Client: The target is a DUF3301 domain-containing protein from Pseudomonas matsuisoli.

Target sequence: MEHLIFAAIFVVLMGLQYWKWQRDTASGWPKAFSSTLEEHGLTCAEVLAERIDRSPDCMQRVFRANSGKYYLFVWTRMGNFWTYPDVVFREIPESRALAAKI

Starting nanobody binder, numbered sequentially along the chain: QVQLQESGGGTVQPGGSLKLSCSAAPEPYLIIIFMGWFRQAPGQEREFVAGINLDTGRTYYADSVKGRFTISRDNAMNAVYLQMNSVKAEDTAVYYCAARVLDEDNLLRLLQPYWGQGTQVTVSS

Folding the sequences together gives this model.
């Protein structure tokens, strides 16, 4: 009984976390970025390069996290191409990240 | 760049099923991050049907096809399928495969979508 109750609570909490991330992603790239980093236990230490496009809505950011690792973040909302925004989040090698810096 | 090849189009009866396939052949420095299906009926704008984020596996569907169509990918990761069930006359269109790619050599260059040539789906009794 008690194990079933704990498992049910865990499933509900995971569902609420997933729904929060979906809502944050849909609200725009600033909240999508902060929510994505929060989900991975990271904070942004330095933005190395970024590109923001408005037609279609697309934001790309190459940054160094507090862990010392480097990442690519992509948030995109395509008008008629892609009606739902989504995120790509990938660790990248330092050499690739530094190459993106002008 | 990326070559997209659709297959599986044809004529199907209302209420029937059809499976579309799209294979992609990107250049080595390109990573496909999204793939999807669009359709266009004569005299209408091209409209989104279904898509998949190849990074997360998350799937998306237009409201008009939810519960009837399913997008999936194979183990090779460079092919996607559109399973069309319970098809209706309104599903008659040219179906286009589309892909969005990331340039590994220029990480801030999210390229415009690549499009296949299209495959005709006709729902006819």

Consultant: All structures and outcomes here come from computed predictions of the binding interface, not from measurements.

Client: What does I31S, in the binder's CDR1, do?

Consultant: Predicted affinity rises, and this mutant becomes the incumbent, the design that further changes build on. Isoleucine rests against target R90, whereas serine hydrogen-bonds to it, and binder E104 gains a salt bridge to the same arginine. A small polar residue seems to suit this charged neighbor.

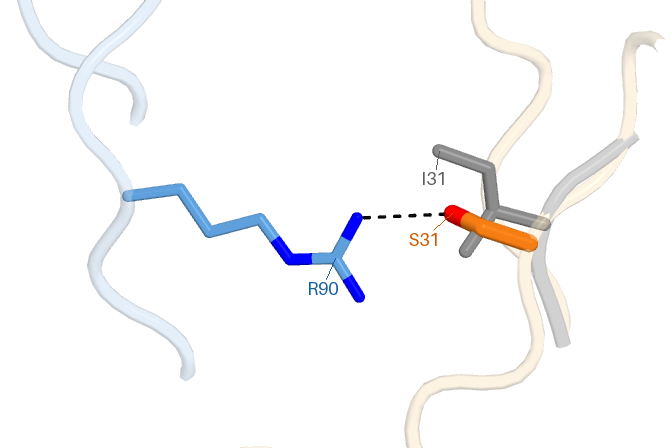
I31S beside target R90, with the old side chain gray, the new one orange and the target blue. Dashes in these pictures mark polar contacts in a single prediction; only those that persist from model to model count as bonds in the text.

Client: And D55E in CDR2 with L110P in CDR3?

Consultant: The pair is predicted to be tolerated, without gain, so the incumbent stays. Glutamate preserves aspartate's contact with target V88 and salt bridge to R90, though binder S31 loses its hydrogen bond. Proline trades leucine's contacts with target D53 and C58 for R51.

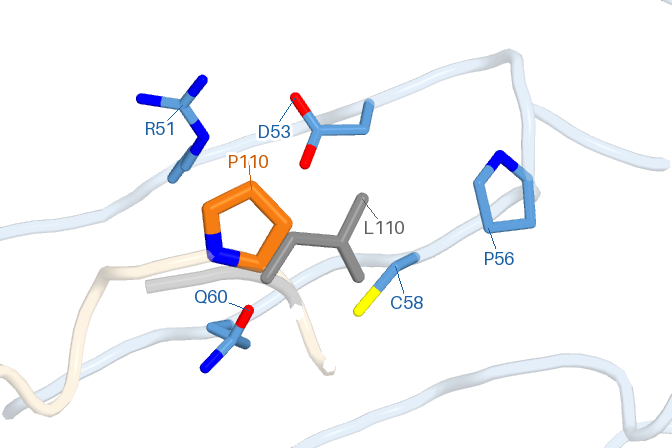
L110P with target R51, D53, P56, C58 and Q60.

Client: What about L110P alone?

Consultant: Predicted affinity holds level, and the change is not kept. Proline again meets target R51, and binder R109 again gains a backbone hydrogen bond to target Q60. These may simply offset the contacts leucine gives up.

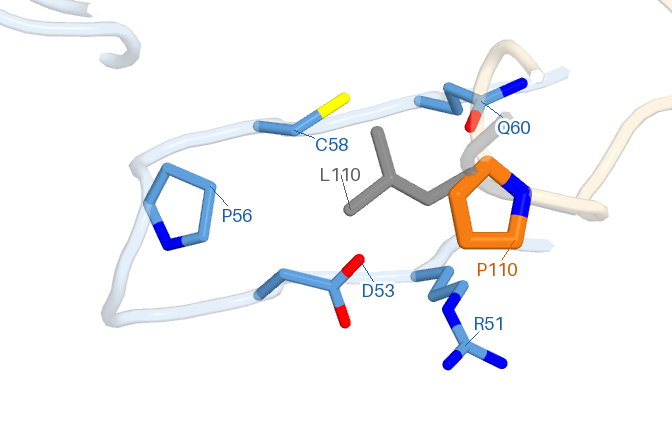
L110P among target R51, D53, C58 and Q60.

Client: How do N53R in CDR2 and L102I in CDR3 fare?

Consultant: They are strongly disfavored by the calculation and dropped. In the incumbent, N53 hydrogen-bonds to target D86 and the V87 backbone, while L102 lies against target L72. The mutant has no reliable placement. Arginine may be too long for asparagine's bonds, but either change could be responsible.

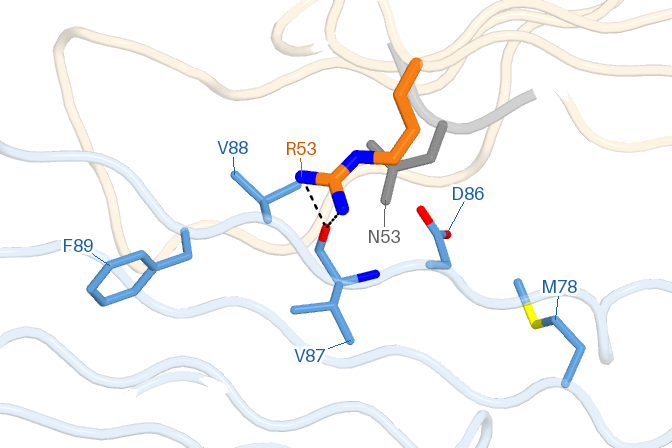
N53R near target M78, D86, V87 and V88.

Client: What happens with S31L plus R109D?

Consultant: Predicted affinity falls, so neither is kept. Binder R109 only grazes target R51 and Q60, and aspartate makes a salt bridge to R51. However, leucine replaces serine's hydrogen bond to target R90 with simple packing, and binder E104 loses its bridge there. The losses around R90 may outweigh the new charge pair.

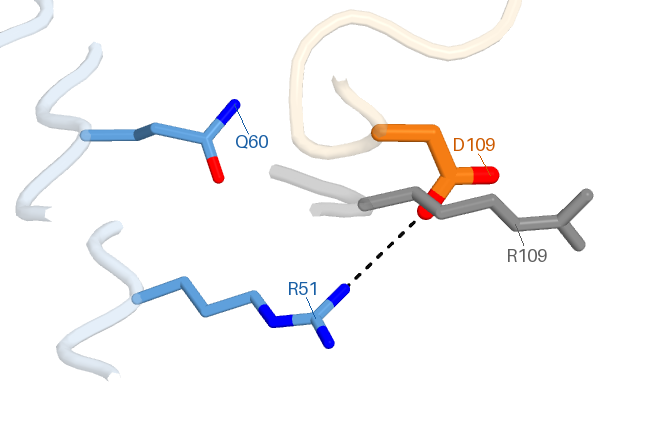
R109D with target R51 and Q60.

Client: And L108K with L110Y, both in CDR3?

Consultant: By the model, this mutant is far less likely to bind, and it is discarded. L108 normally sits against target A49, E50 and Q60, and L110 against target D53 and C58. Added charge or bulk may disrupt that fit, but there is no dependable structure to show how.

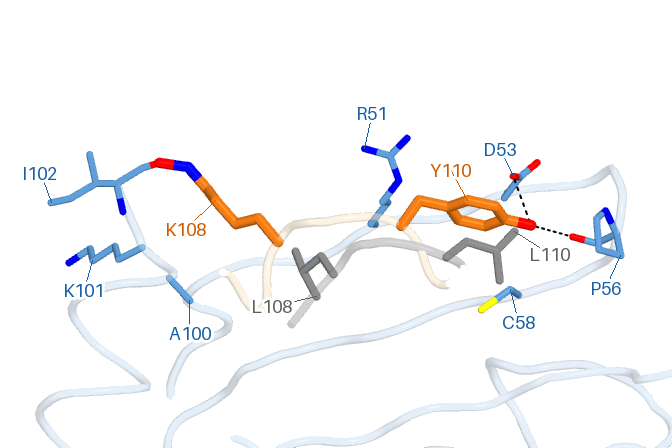
L108K and L110Y with target residues including R51, D53, C58 and A100.

Client: What does D55F do?

Consultant: It is predicted to be harmless but no better, leaving the incumbent in place. Phenylalanine still touches target V88, but the salt bridge to target R90 disappears, as does binder S31's hydrogen bond. A new contact between binder R58 and target Q22 may compensate.

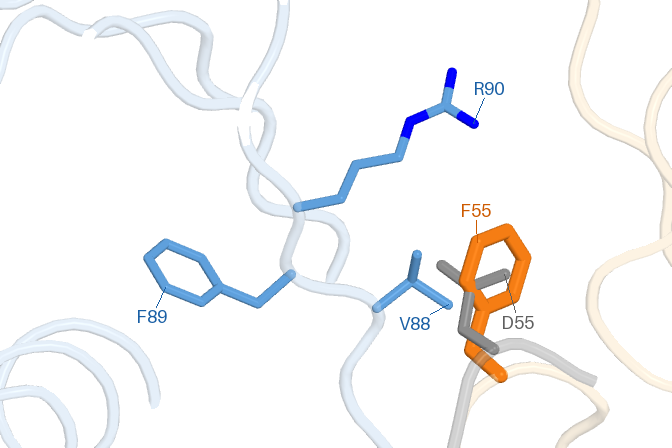
D55F beside target V88, F89 and R90.

Client: Suppose F34Y, in CDR1, comes with D55L?

Consultant: That pair is predicted to be damaging and is set aside. F34 nestles among target T76, R77, M78, D86 and V88, where an extra hydroxyl might fit poorly, and leucine cannot form D55's salt bridge. The mutant's binding geometry is uncertain, so neither explanation is established.

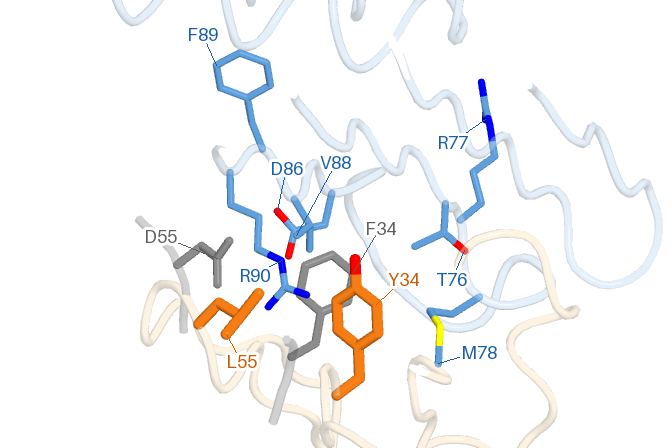
F34Y and D55L with target T76, M78, D86, V88 and R90.

Client: What about D105S in CDR3?

Consultant: Predicted affinity is essentially unchanged, and D105 stays. Although it pairs with target R96 in the starting design, it has no lasting contact in the incumbent, and serine makes none either.

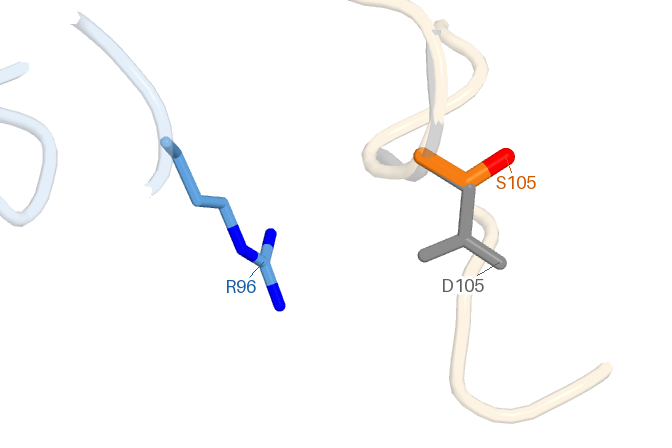
D105S with target R96.

Client: And D55S?

Consultant: The calculation neither favors nor disfavors it, so the incumbent stands. Serine keeps the contact with target V88, while target R90 loses its links to binder positions 55 and 31. As with phenylalanine, the charge appears dispensable.

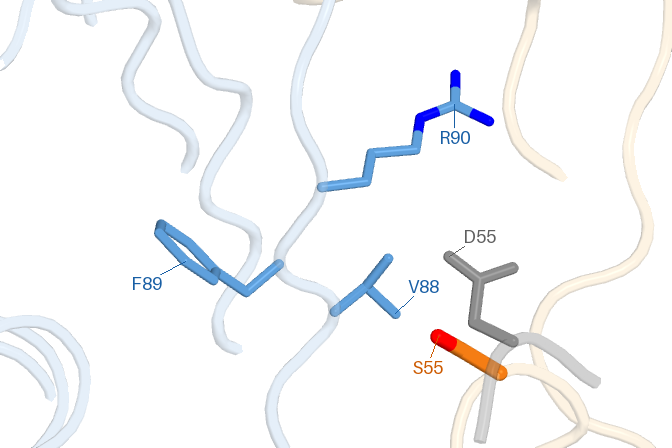
D55S near target V88, F89 and R90.

Client: How does R109G fare?

Consultant: It is predicted to be tolerated, with no advantage to carry forward. Arginine's glancing contacts give way to a backbone hydrogen bond with target Q60, and binder L110 gains target R51 while losing C58. The long side chain seems to contribute little.

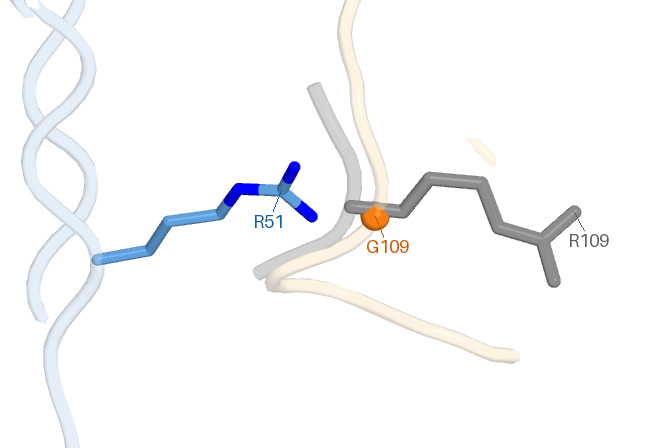
R109G with target R51.

Client: What about F34Y with L107M in CDR3?

Consultant: Predicted affinity falls sharply, and the incumbent remains. L107 fits against target V62, L72 and R96, with a backbone hydrogen bond to Q60, so both changes alter well-packed residues. No trustworthy complex emerges. F34Y now appears in two disfavored mutants, which casts suspicion on it without isolating it.

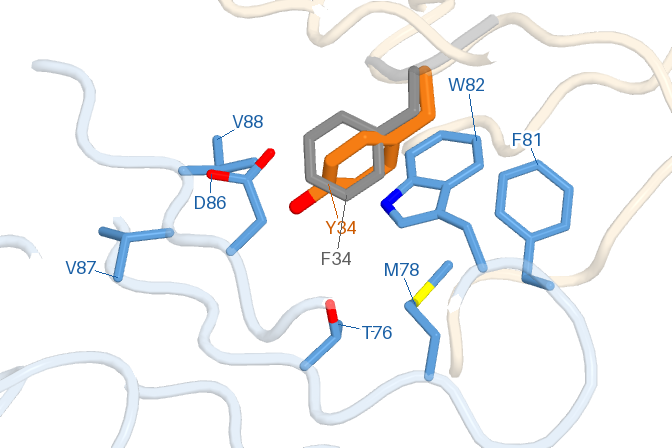
F34Y among target T76, M78, W82, D86 and V88.

Client: And L110P together with P113D, also in CDR3?

Consultant: This combination is predicted to be advantageous and becomes the incumbent. Proline again exchanges target D53 and C58 for R51, and binder R109 gains its backbone bond to target Q60. Binder L111 now also settles against target C58 and Q60. Since L110P alone is neutral, P113D seems to make the difference in this pairing. Neither residue at 113 holds a target contact, so the effect may come through loop shape.

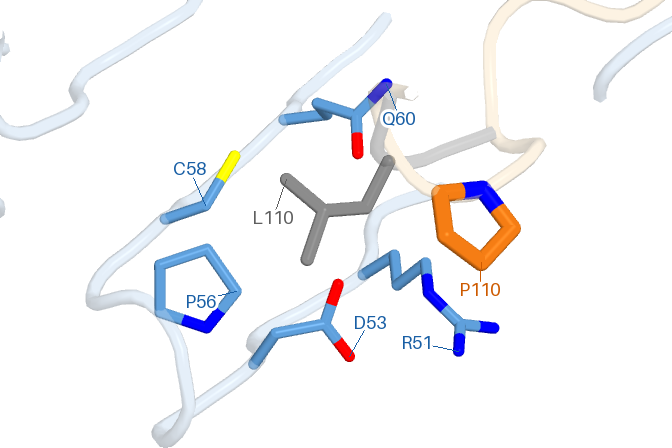
L110P alongside target R51, D53, C58 and Q60.

Client: What do L54M in CDR2 and R109A do?

Consultant: The calculation favors them, and both join the incumbent. Position 54 has no stable target contact either way, and alanine keeps the backbone bond to target Q60. Elsewhere, binder F48 reaches target F81 and binder R58 reaches target W21, while D55 leaves target V88. The changed residues' own contacts don't explain the gain, and neither can take sole credit.

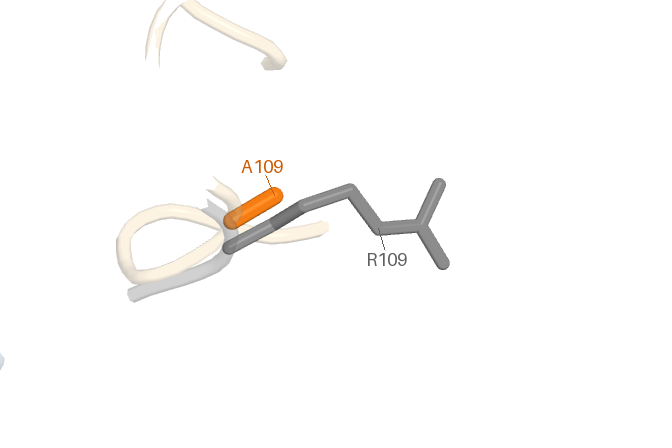
R109A, with no target residue near enough to be drawn.

Client: How about F34L?

Consultant: It is predicted to be harmless, though not helpful, so F34 stays. The ring contacts target T76, W82, D86 and V88, whereas leucine touches T76 and M78. A smaller hydrophobic side chain apparently suffices here.

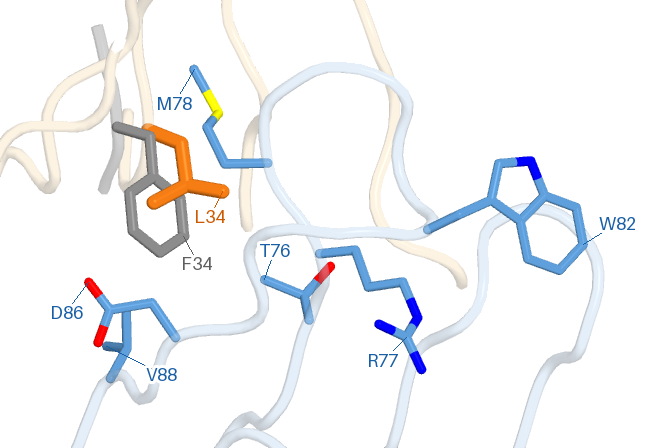
F34L with target T76, M78, W82, D86 and V88.

Client: And Y29H in CDR1 with D55E?

Consultant: Predicted affinity barely moves, and neither is adopted. Position 29 makes no consistent target contact with either residue. Glutamate retains the bridge to target R90 and adds contact with V88, perhaps offsetting the loss of binder S31's hydrogen bond and binder L102's contact with target L72.

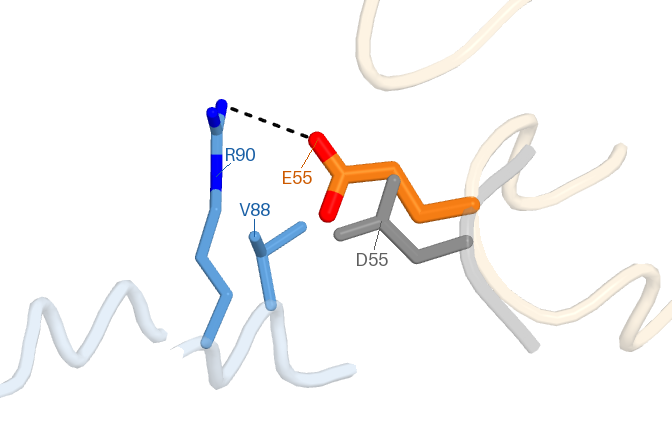
D55E beside target V88 and R90.

Client: What happens with S31R and L107P?

Consultant: Together they are predicted to be harmful, so the incumbent holds. Arginine replaces serine's hydrogen bond with a positive charge close to target R90, and binder D55 loses its salt bridge. Proline keeps most of leucine's contacts but loses target V62. Repulsion is a plausible cause, although proline may contribute.

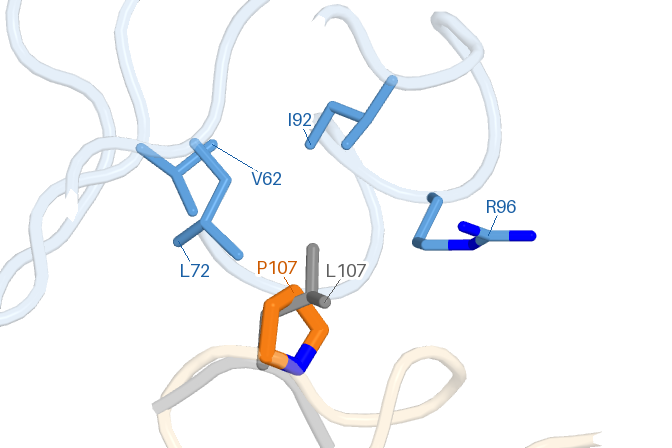
L107P with target V62, L72, I92 and R96.

Client: Which design comes out best overall?

Consultant: The one carrying I31S, L54M, R109A, L110P and P113D. Its predicted affinity is far above the starting design's, with moderate confidence in the modelled interface.

Its sequence is: QVQLQESGGGTVQPGGSLKLSCSAAPEPYLSIIFMGWFRQAPGQEREFVAGINMDTGRTYYADSVKGRFTISRDNAMNAVYLQMNSVKAEDTAVYYCAARVLDEDNLLAPLQDYWGQGTQVTVSS

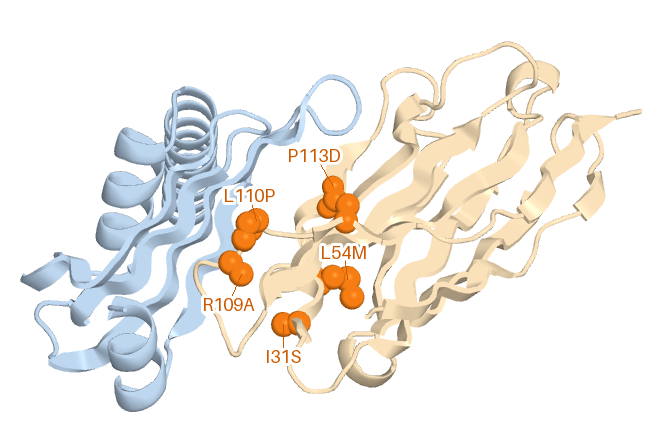
The whole final complex, with the target pale blue, the binder pale orange and side chains that differ from the start as orange spheres.

Client: So what does this target want from a binder?

Consultant: The predictions favor hydrophobic packing alongside well-placed polar partners. Binder I33 and F34 cover target V88, with leucine also acceptable at 34, and framework F38 and F48 meet the target's F81 loop. Binder N53, R58 and Y60 supply polar partners for target D86. Small, polar S31 and acidic E104 suit target R90, and E104 also pairs with target R96.

In CDR3, leucines at 102, 107, 108 and 111 cover the target's strands around L72, V62 and Q60. Position 109 bonds through its backbone and can be small, while P110 is favored in company with D113. Positions 55 and 105 appear forgiving.

The predictions argue against bulk or positive charge at binder 31, tyrosine at 34, and the changes tried at 53, 102, 107 and 108, along with L110Y. Each of those warnings comes from paired changes, so individual blame remains uncertain.